How does a small protein grip a surface that mixes greasy side chains, exposed backbone and charged groups? It has to cover the first, hydrogen-bond to the second and avoid stranding the third without water or a partner. That was the problem posed to a 63-residue minibinder by an N-acyltransferase superfamily protein from unclassified Melnykvirinae.

The target sequence was: MILGPYLREPRSPVVLGESGVAALADATYDPRVHMGILTPEEYAERAYRLVSGIDRCEVYLTDPGANIIGAVVMTRIDDIHYGEVAAPVTLMLIPRVRNDRDTLRRVREMIELAVKALGCRYYYTVKHTAPGVQMHRLREVQHG

The binder began as: MSESEQERAFAELARRLAEDPDAGFLTMRLRVGDKTYLNKLFSILNERTGKVEFVLIVEELPQ

Predicted structure:
């Protein structure tokens, strides 16, 4: 089930609250992404602090057992080449579902829901292609 | 909703979950003044540590 979209201003609490963000960040910690630079605990603290400090849209994913298994947080940026673009702040998925085809389809739905809520036509997707390497792709929101 | 009202909603939904630990999605409507809130209880399971965190998500319902 998809929860959201939730539009939030800077200093407005994250929908999950501080302890919920900490729990989800810790549960979704990916050593390949963090490269040993941050511990799970350091990542959790930074996730709440950085997300709560910006204009954003939060969208959450649950399983049938009412477990939160993922989150998408998008913000609006002013891109020097494309103008106003929605960009990911974070994409969190628990390890069990990271390579699940249906979950990845749901994540795209969550992203576009957030992009629409932010009032954006264009958005970035980010793929971690190798340690320390990210591919950014500009996409347009699909109608219908 | 005030913090005390949120705490009471959380306690009630936590009690319902304890009475039926196989309950899936737990929700409760709460009227505060002229506003109605939908309270939803979720969990976050950390499969690495085995810890569970419970989260109350509160949504104000339209009129």
């Amino acid at each position: 089930m998809i929860l959201g979209p939730y539009l939030r201003e800077p200093r407005s609490p994250v929908v999950l609250g501080e302890s919920g963000v900490a729990a989800l960040a810790d549960a979704t910690y990916d050593p390949r992404v963090h490269m040993g630079i941050l511990t799970p605990e350091e990542y959790a603290e930074r996730a709440y602090r950085l997300v709560s400090g910006i204009d954003r849209c939060e969208v959450y994913l649950t399983d049938p057992g009412a477990n939160i298994i993922g989150a998408v947080v998008m913000t609006r940026i002013d891109d020097i080449h494309y103008g106003e673009v929605a960009a990911p702040v974070t994409l969190m998925l628990i390890p069990r579902v990271r390579n699940d085809r249906d979950t990845l389809r749901r994540v795209r739905e969550m992203i576009e829901l957030a992009v629409k809520a932010l009032g954006c036509r264009y958005y970035y997707t980010v793929k971690h292609t190798a340690p320390g390497v990210q591919m950014h792709r500009l996409r347009e929101v699909q109608h219908g | 909703m005030s913090e005390s009202e949120q705490e009471r909603a959380f306690a009630e939904l936590a009690r319902r979950l304890a009475e039926d630990p196989d309950a899936g999605f737990l929700t409760m409507r709460l009227r505060v003044g002229d506003k109605t809130y939908l309270n939803k209880l979720f969990s976050i399971l950390n499969e690495r540590t085995g810890k569970v965190e419970f989260v109350l998500i509160v949504e104000e319902l339209p009129q």

Every structure and every effect on binding that I describe was computed rather than measured. Each mutant was built on the best design so far, which I call the baseline, and swaps always refer to binder residues.

The first mutant, L17K, replaced a leucine in the binder's first helix that had no lasting contact with the target. Modeling suggested that the binder gained affinity, and this became the baseline. The lysine made no lasting contact either, so the interface offered no explanation.

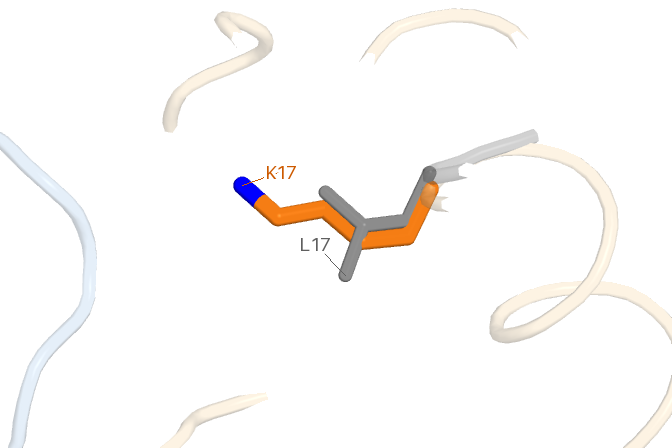
The L17K swap, with the old side chain gray and the new one orange; target residues, blue in close-ups, were too distant to draw here. These views use one predicted model apiece and draw its polar contacts as dashes; the text follows the consensus of the predictions, so the two can differ.

R48N replaced a loop arginine that formed a salt bridge with target Asp26. With it introduced, predicted affinity held steady, and the baseline stayed as it was. Asn48 had no regular partner, which suggested that the bridge contributed little on its own.

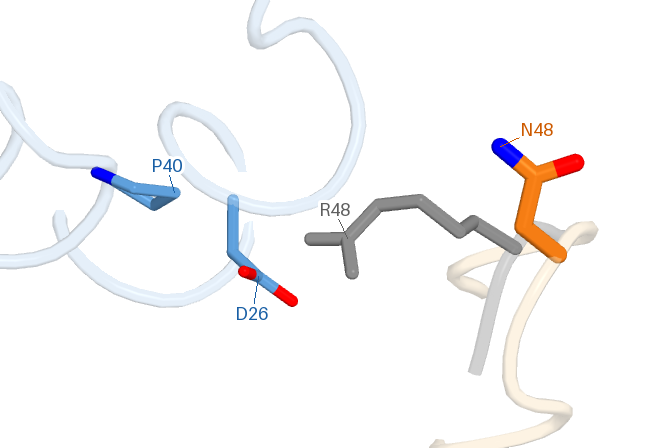
R48N beside target Asp26 and Pro40.

L45N+L56K changed leucines in the binder's second and third strands that only grazed target Ala27 and Val15, respectively. My reading of the prediction was that binding weakened, so neither swap was kept. Asn45 gained a hydrogen bond to target Asn67 and Lys56 still grazed Val15, while binder Glu47 stopped resting against target Arg96. The leucines may have supported the binder's own fold.

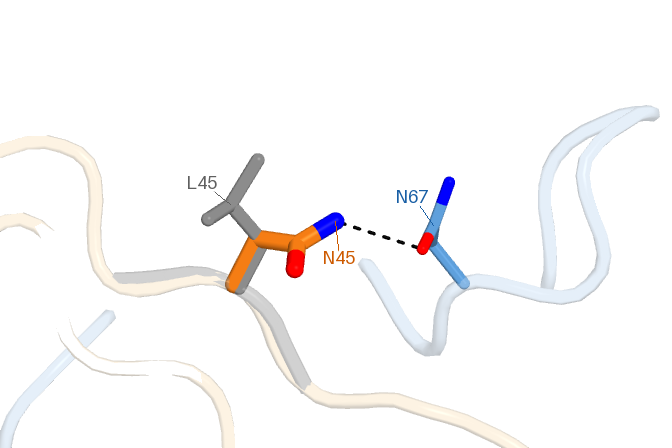
L45N beside target Asn67.

N46Y+R48A replaced a second-strand asparagine that hydrogen-bonded to target Asp26 and touched Ala27, along with the arginine that bridged to Asp26. Here the pair lowered predicted binding sharply and was discarded. Tyr46 lay against both target residues without the hydrogen bond, and Ala48 contacted nothing consistently. Since losing the salt bridge had been tolerated, I suspected position 46, or the loss of both polar links at once.

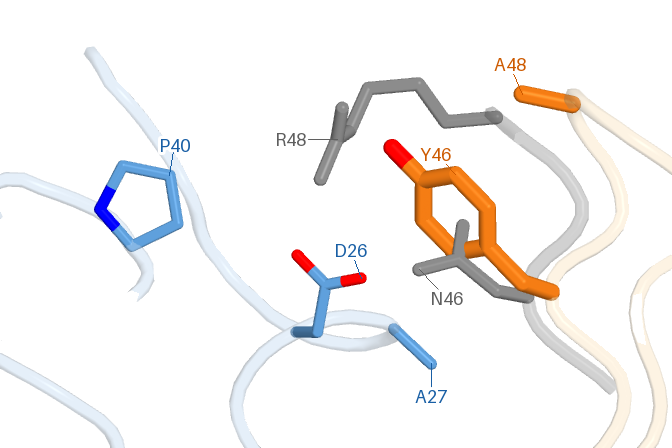
N46Y+R48A with target Asp26, Ala27 and Pro40.

F42Y+E59V altered a second-strand phenylalanine nestled among target Met1, Leu3, Thr62, Ala66 and Ile68, and a third-strand glutamate that touched and hydrogen-bonded to target Tyr6. Modeled binding deteriorated, and the baseline stood. Tyr42 lost Met1 and Val59 lost Tyr6, and the other changes included loss of the hydrogen bond from binder Asn46 to target Asp26. Either a hydroxyl in a greasy patch or the missing polar bonds could have been responsible.

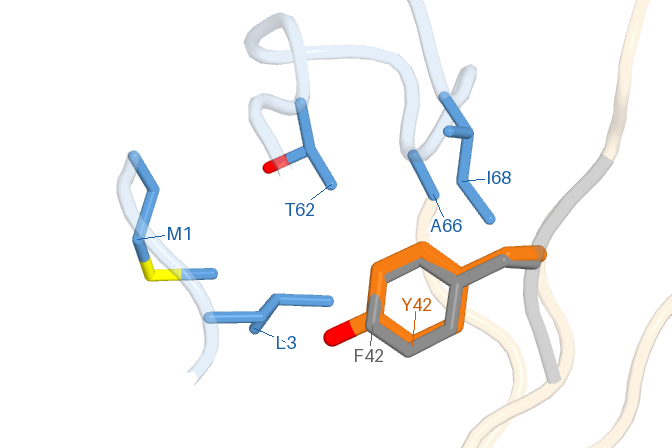
F42Y among target Met1, Leu3, Thr62, Ala66 and Ile68.

L56F enlarged the leucine that brushed target Val15. Against the baseline, this mutant lost heavily on predicted affinity and was dropped. Phe56 still only brushed Val15, but binder Lys17 now hydrogen-bonded to target Gly65 and Asn67, and binder Glu59 lost its packing against target Tyr6. Those scattered changes hinted that the ring disturbed the binder's shape or seating.

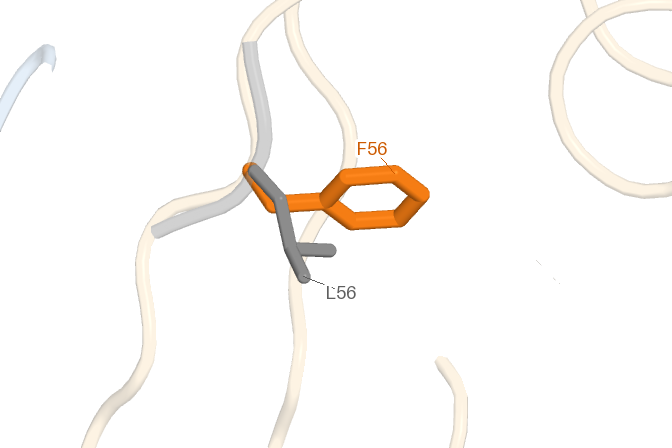
L56F, with no target residue near enough to draw.

S43V replaced a second-strand serine that paired backbone to backbone with target Ala66 and Ile68 and also hydrogen-bonded to Asn67. Modeling suggested that the binder lost a great deal of affinity, so the serine stayed. Valine preserved the backbone pairing but merely leaned on Asn67. The likely cost was trading a hydroxyl for a branched hydrocarbon beside a polar amide.

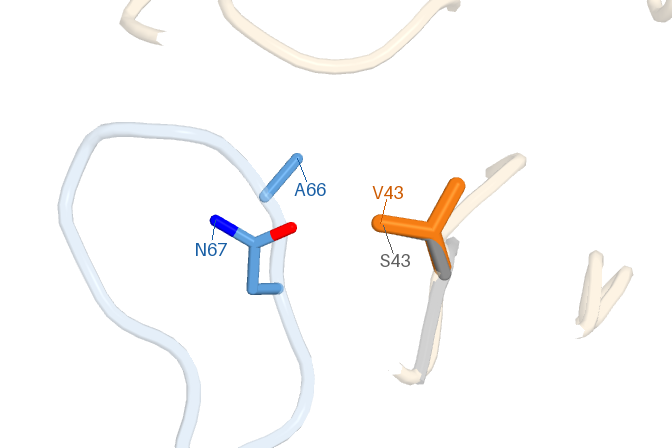
S43V with target Ala66 and Asn67.

F25L+E53T changed a loop phenylalanine then touching target Met1 and Ala66, and a third-strand glutamate that lay against target Ser19 and Ala23, hydrogen-bonding to the serine. With both introduced, computed affinity rose, and the pair joined the baseline. Leu25 retained only Ala66, and Thr53 only Ala23. Those reduced contacts did not explain the gain; threonine's preference for strands may have helped, but neither swap was tested alone.

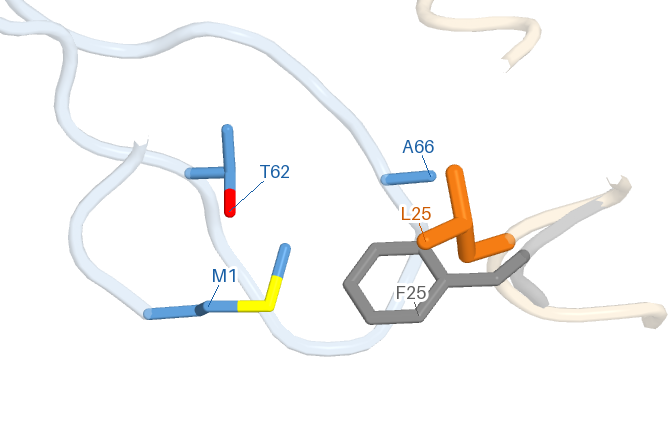
F25L with target Met1, Thr62 and Ala66.

A14R+R15K changed neighboring helix residues, neither in regular contact with the target. My expectation from the modeling was much weaker binding, and the mutant was set aside. The new side chains also stayed clear of the target, leaving the loss unexplained. Perhaps arginine did not fit where alanine had sat within the binder.

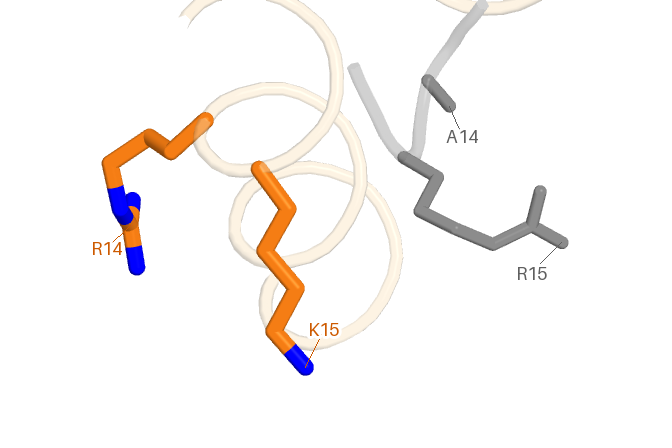
A14R+R15K, with the old binder laid onto the new pose and no target residue near enough to draw.

L30S+F42V replaced a first-strand leucine with no stable target contact, and the phenylalanine that touched target Met1, Leu3, Thr62, Ala66 and Ile68. Here the swaps raised predicted binding, and both were carried forward. Ser30 remained uninvolved and Val42 touched only Ile68, but binder Leu25 now reached target Met1, and binder Ile57 reached target Leu16. A smaller residue at 42 may have let its neighbors settle closer, though Ser30 could have contributed.

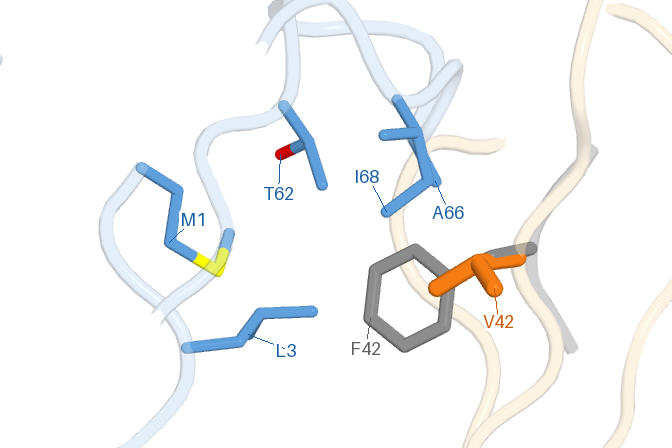
F42V among target Met1, Leu3, Thr62, Ala66 and Ile68.

E59H exchanged the glutamate that lay against target Tyr6 and hydrogen-bonded to it. Computed binding deteriorated, so glutamate remained. His59 kept the packing without the bond, and although binder Lys40 now bonded to Tyr6, that apparently did not compensate. I inferred that a carboxylate at 59 suited the tyrosine better.

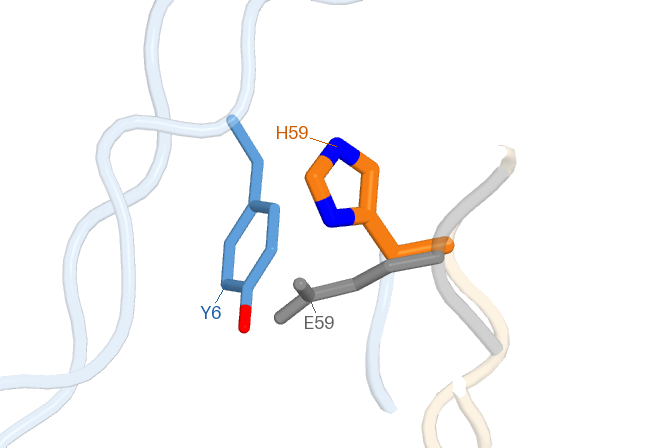
E59H beside target Tyr6.

V42F+I44F enlarged the valine touching target Ile68 and a second-strand isoleucine seated among target Gly20, Ala23, Leu24 and Ile68. Against the baseline, the mutant lost badly on modeled affinity and went no further. Phe42 recovered its former contacts and Phe44 added target Leu16, but binder Leu25 and Ile57 lost target Met1 and Leu16, respectively. Together, the rings may have propped the surfaces apart.

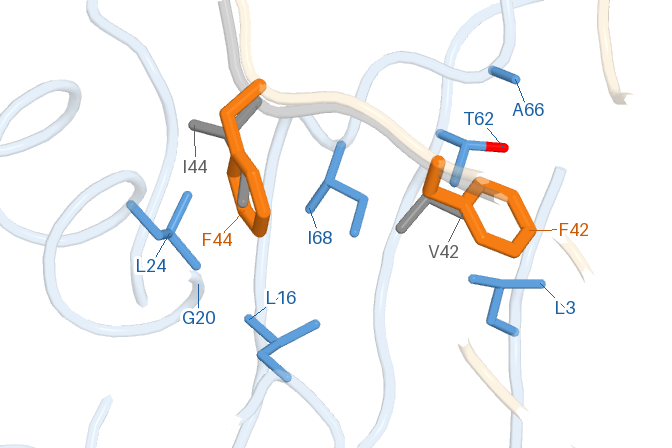
V42F+I44F with target Leu3, Leu16, Gly20, Leu24, Thr62, Ala66 and Ile68.

I57M replaced a third-strand isoleucine that touched target Tyr6, Val15 and Leu16. Modeling suggested that the binder retained about the same affinity, and the baseline was unchanged. Methionine also reached target Leu3 and Tyr60, while binder Glu59 lost its hydrogen bond to Tyr6. The gain and the loss may have cancelled.

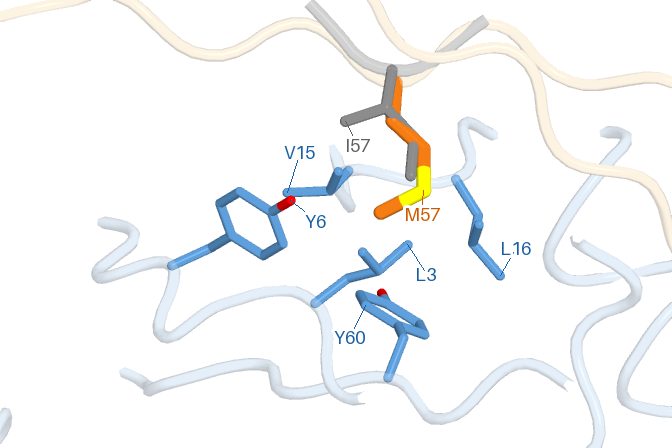
I57M with target Leu3, Tyr6, Val15, Leu16 and Tyr60.

A23E+E47L changed two loop residues, an alanine that skimmed target Gly65 and a glutamate that rested on target Arg96 in a salt bridge. With these introduced, predicted affinity fell, and neither was retained. Neither new side chain held a target contact. Losing the charge pair seemed the simplest reason, although A23E could have shared the blame.

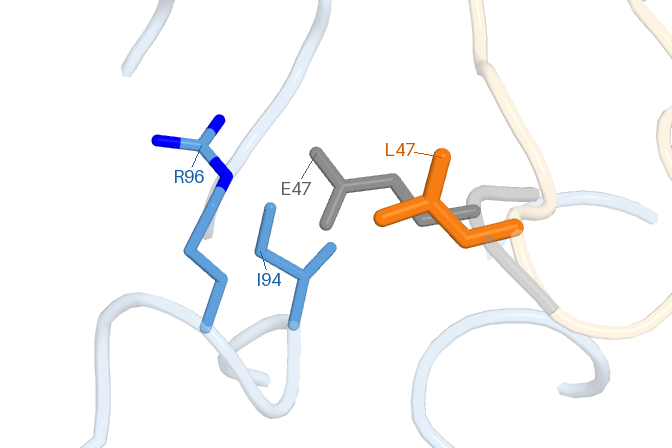
E47L with target Ile94 and Arg96.

I44R+N46V replaced the isoleucine among target Gly20, Ala23, Leu24 and Ile68, and the asparagine that bonded to target Asp26 and touched Ala27. My reading of the calculation was that binding weakened greatly, and the pair was rejected. Arg44 kept Ala23 and Leu24 and hydrogen-bonded to the Ile68 backbone, while Val46 touched only Ala23. Binder Glu47 also lost target Arg96. Placing a charge in a nonpolar patch while giving up polar links was probably costly.

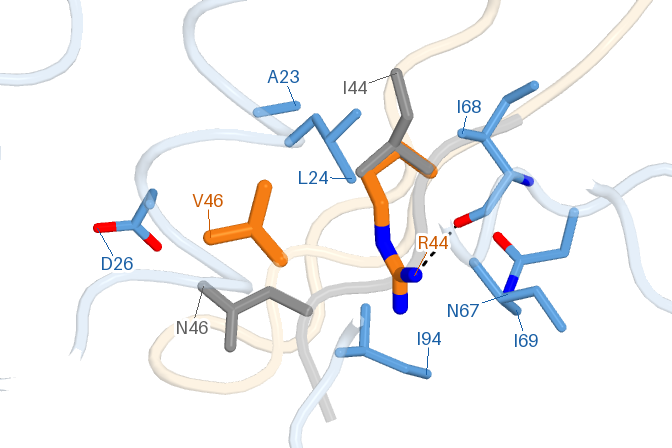
I44R+N46V with target Ala23, Leu24, Asp26, Asn67, Ile68, Ile69 and Ile94.

V52S changed a third-strand valine that had no persistent target contact. Here the swap kept predicted binding roughly steady and was not adopted. Serine found no target partner either, consistent with a position that mattered little to the interface.

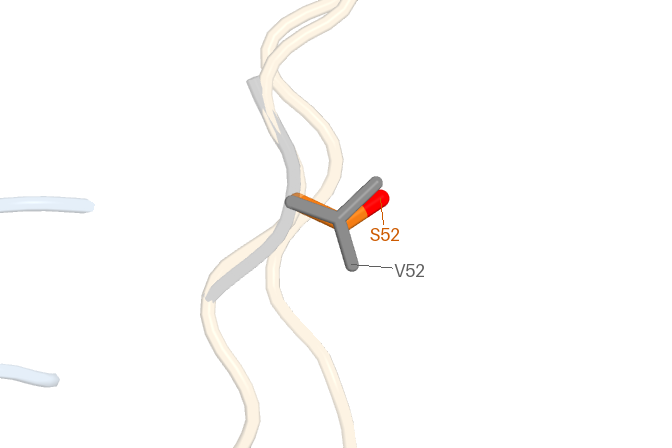
V52S, with no target residue near enough to draw.

N46M+E47W replaced the asparagine contacting target Asp26 and Ala27 and the glutamate paired with target Arg96. Predicted binding deteriorated severely, and the baseline held. The mutant could not be placed reliably on the target, so its contacts were unknown. I could only infer that bulky, largely nonpolar residues suited this charged region poorly.

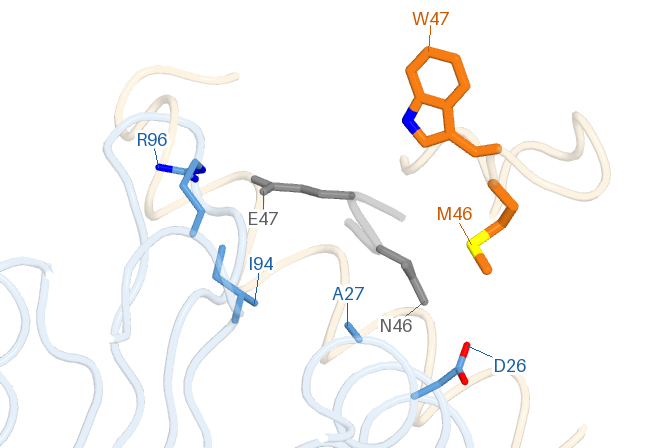
N46M+E47W, laid onto the earlier design's pose, with target Asp26, Ala27, Ile94 and Arg96.

The best design overall therefore carried L17K+F25L+L30S+F42V+E53T. It ranked far above the start in predicted binding, and its interface was modeled with confidence.

Its sequence was: MSESEQERAFAELARRKAEDPDAGLLTMRSRVGDKTYLNKLVSILNERTGKVTFVLIVEELPQ

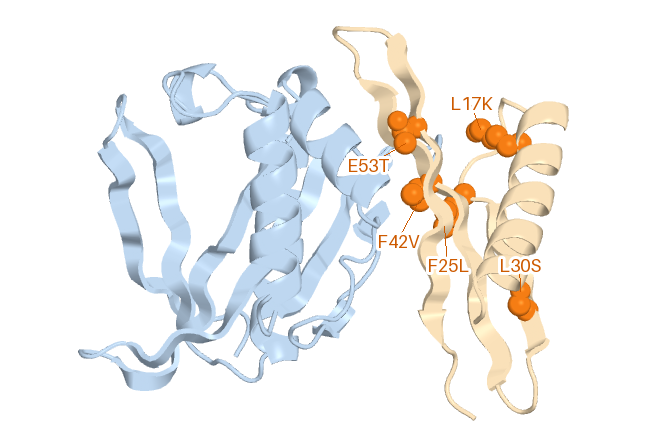
The final complex, with the target pale blue, the binder pale orange and side chains that differ from the start as orange spheres.

So what did this target want? The predictions favored a binder whose second strand paired with the backbone of target Ala66 and Ile68, with Ser43 offering a hydroxyl to target Asn67. Around that serine they favored moderately sized aliphatic side chains: binder Val42 against target Ile68, Ile44 between Ile68 and the target helix, and Leu25 over target Met1 and Ala66. On the binder's third strand, Thr53 met target Ala23, the untested Val55 met target Leu16, and Ile57 covered target Tyr6, Val15 and Leu16, where methionine served about as well. The preferences at 25, 42, 44, 46, 47 and 53 rested on paired swaps and were less certain.

For the polar groups, the predictions favored matched partners: binder Asn46 for target Asp26, binder Glu47 for target Arg96, and binder Glu59 for target Tyr6, while the salt bridge from binder Arg48 appeared dispensable. They argued against hydrophobic replacements for these partners or Ser43, against aromatic rings at both 42 and 44, and probably against a charge at 44. They also favored leaving binder Leu56 and the Ala14 and Arg15 pair alone, even though those residues made little or no contact with the target.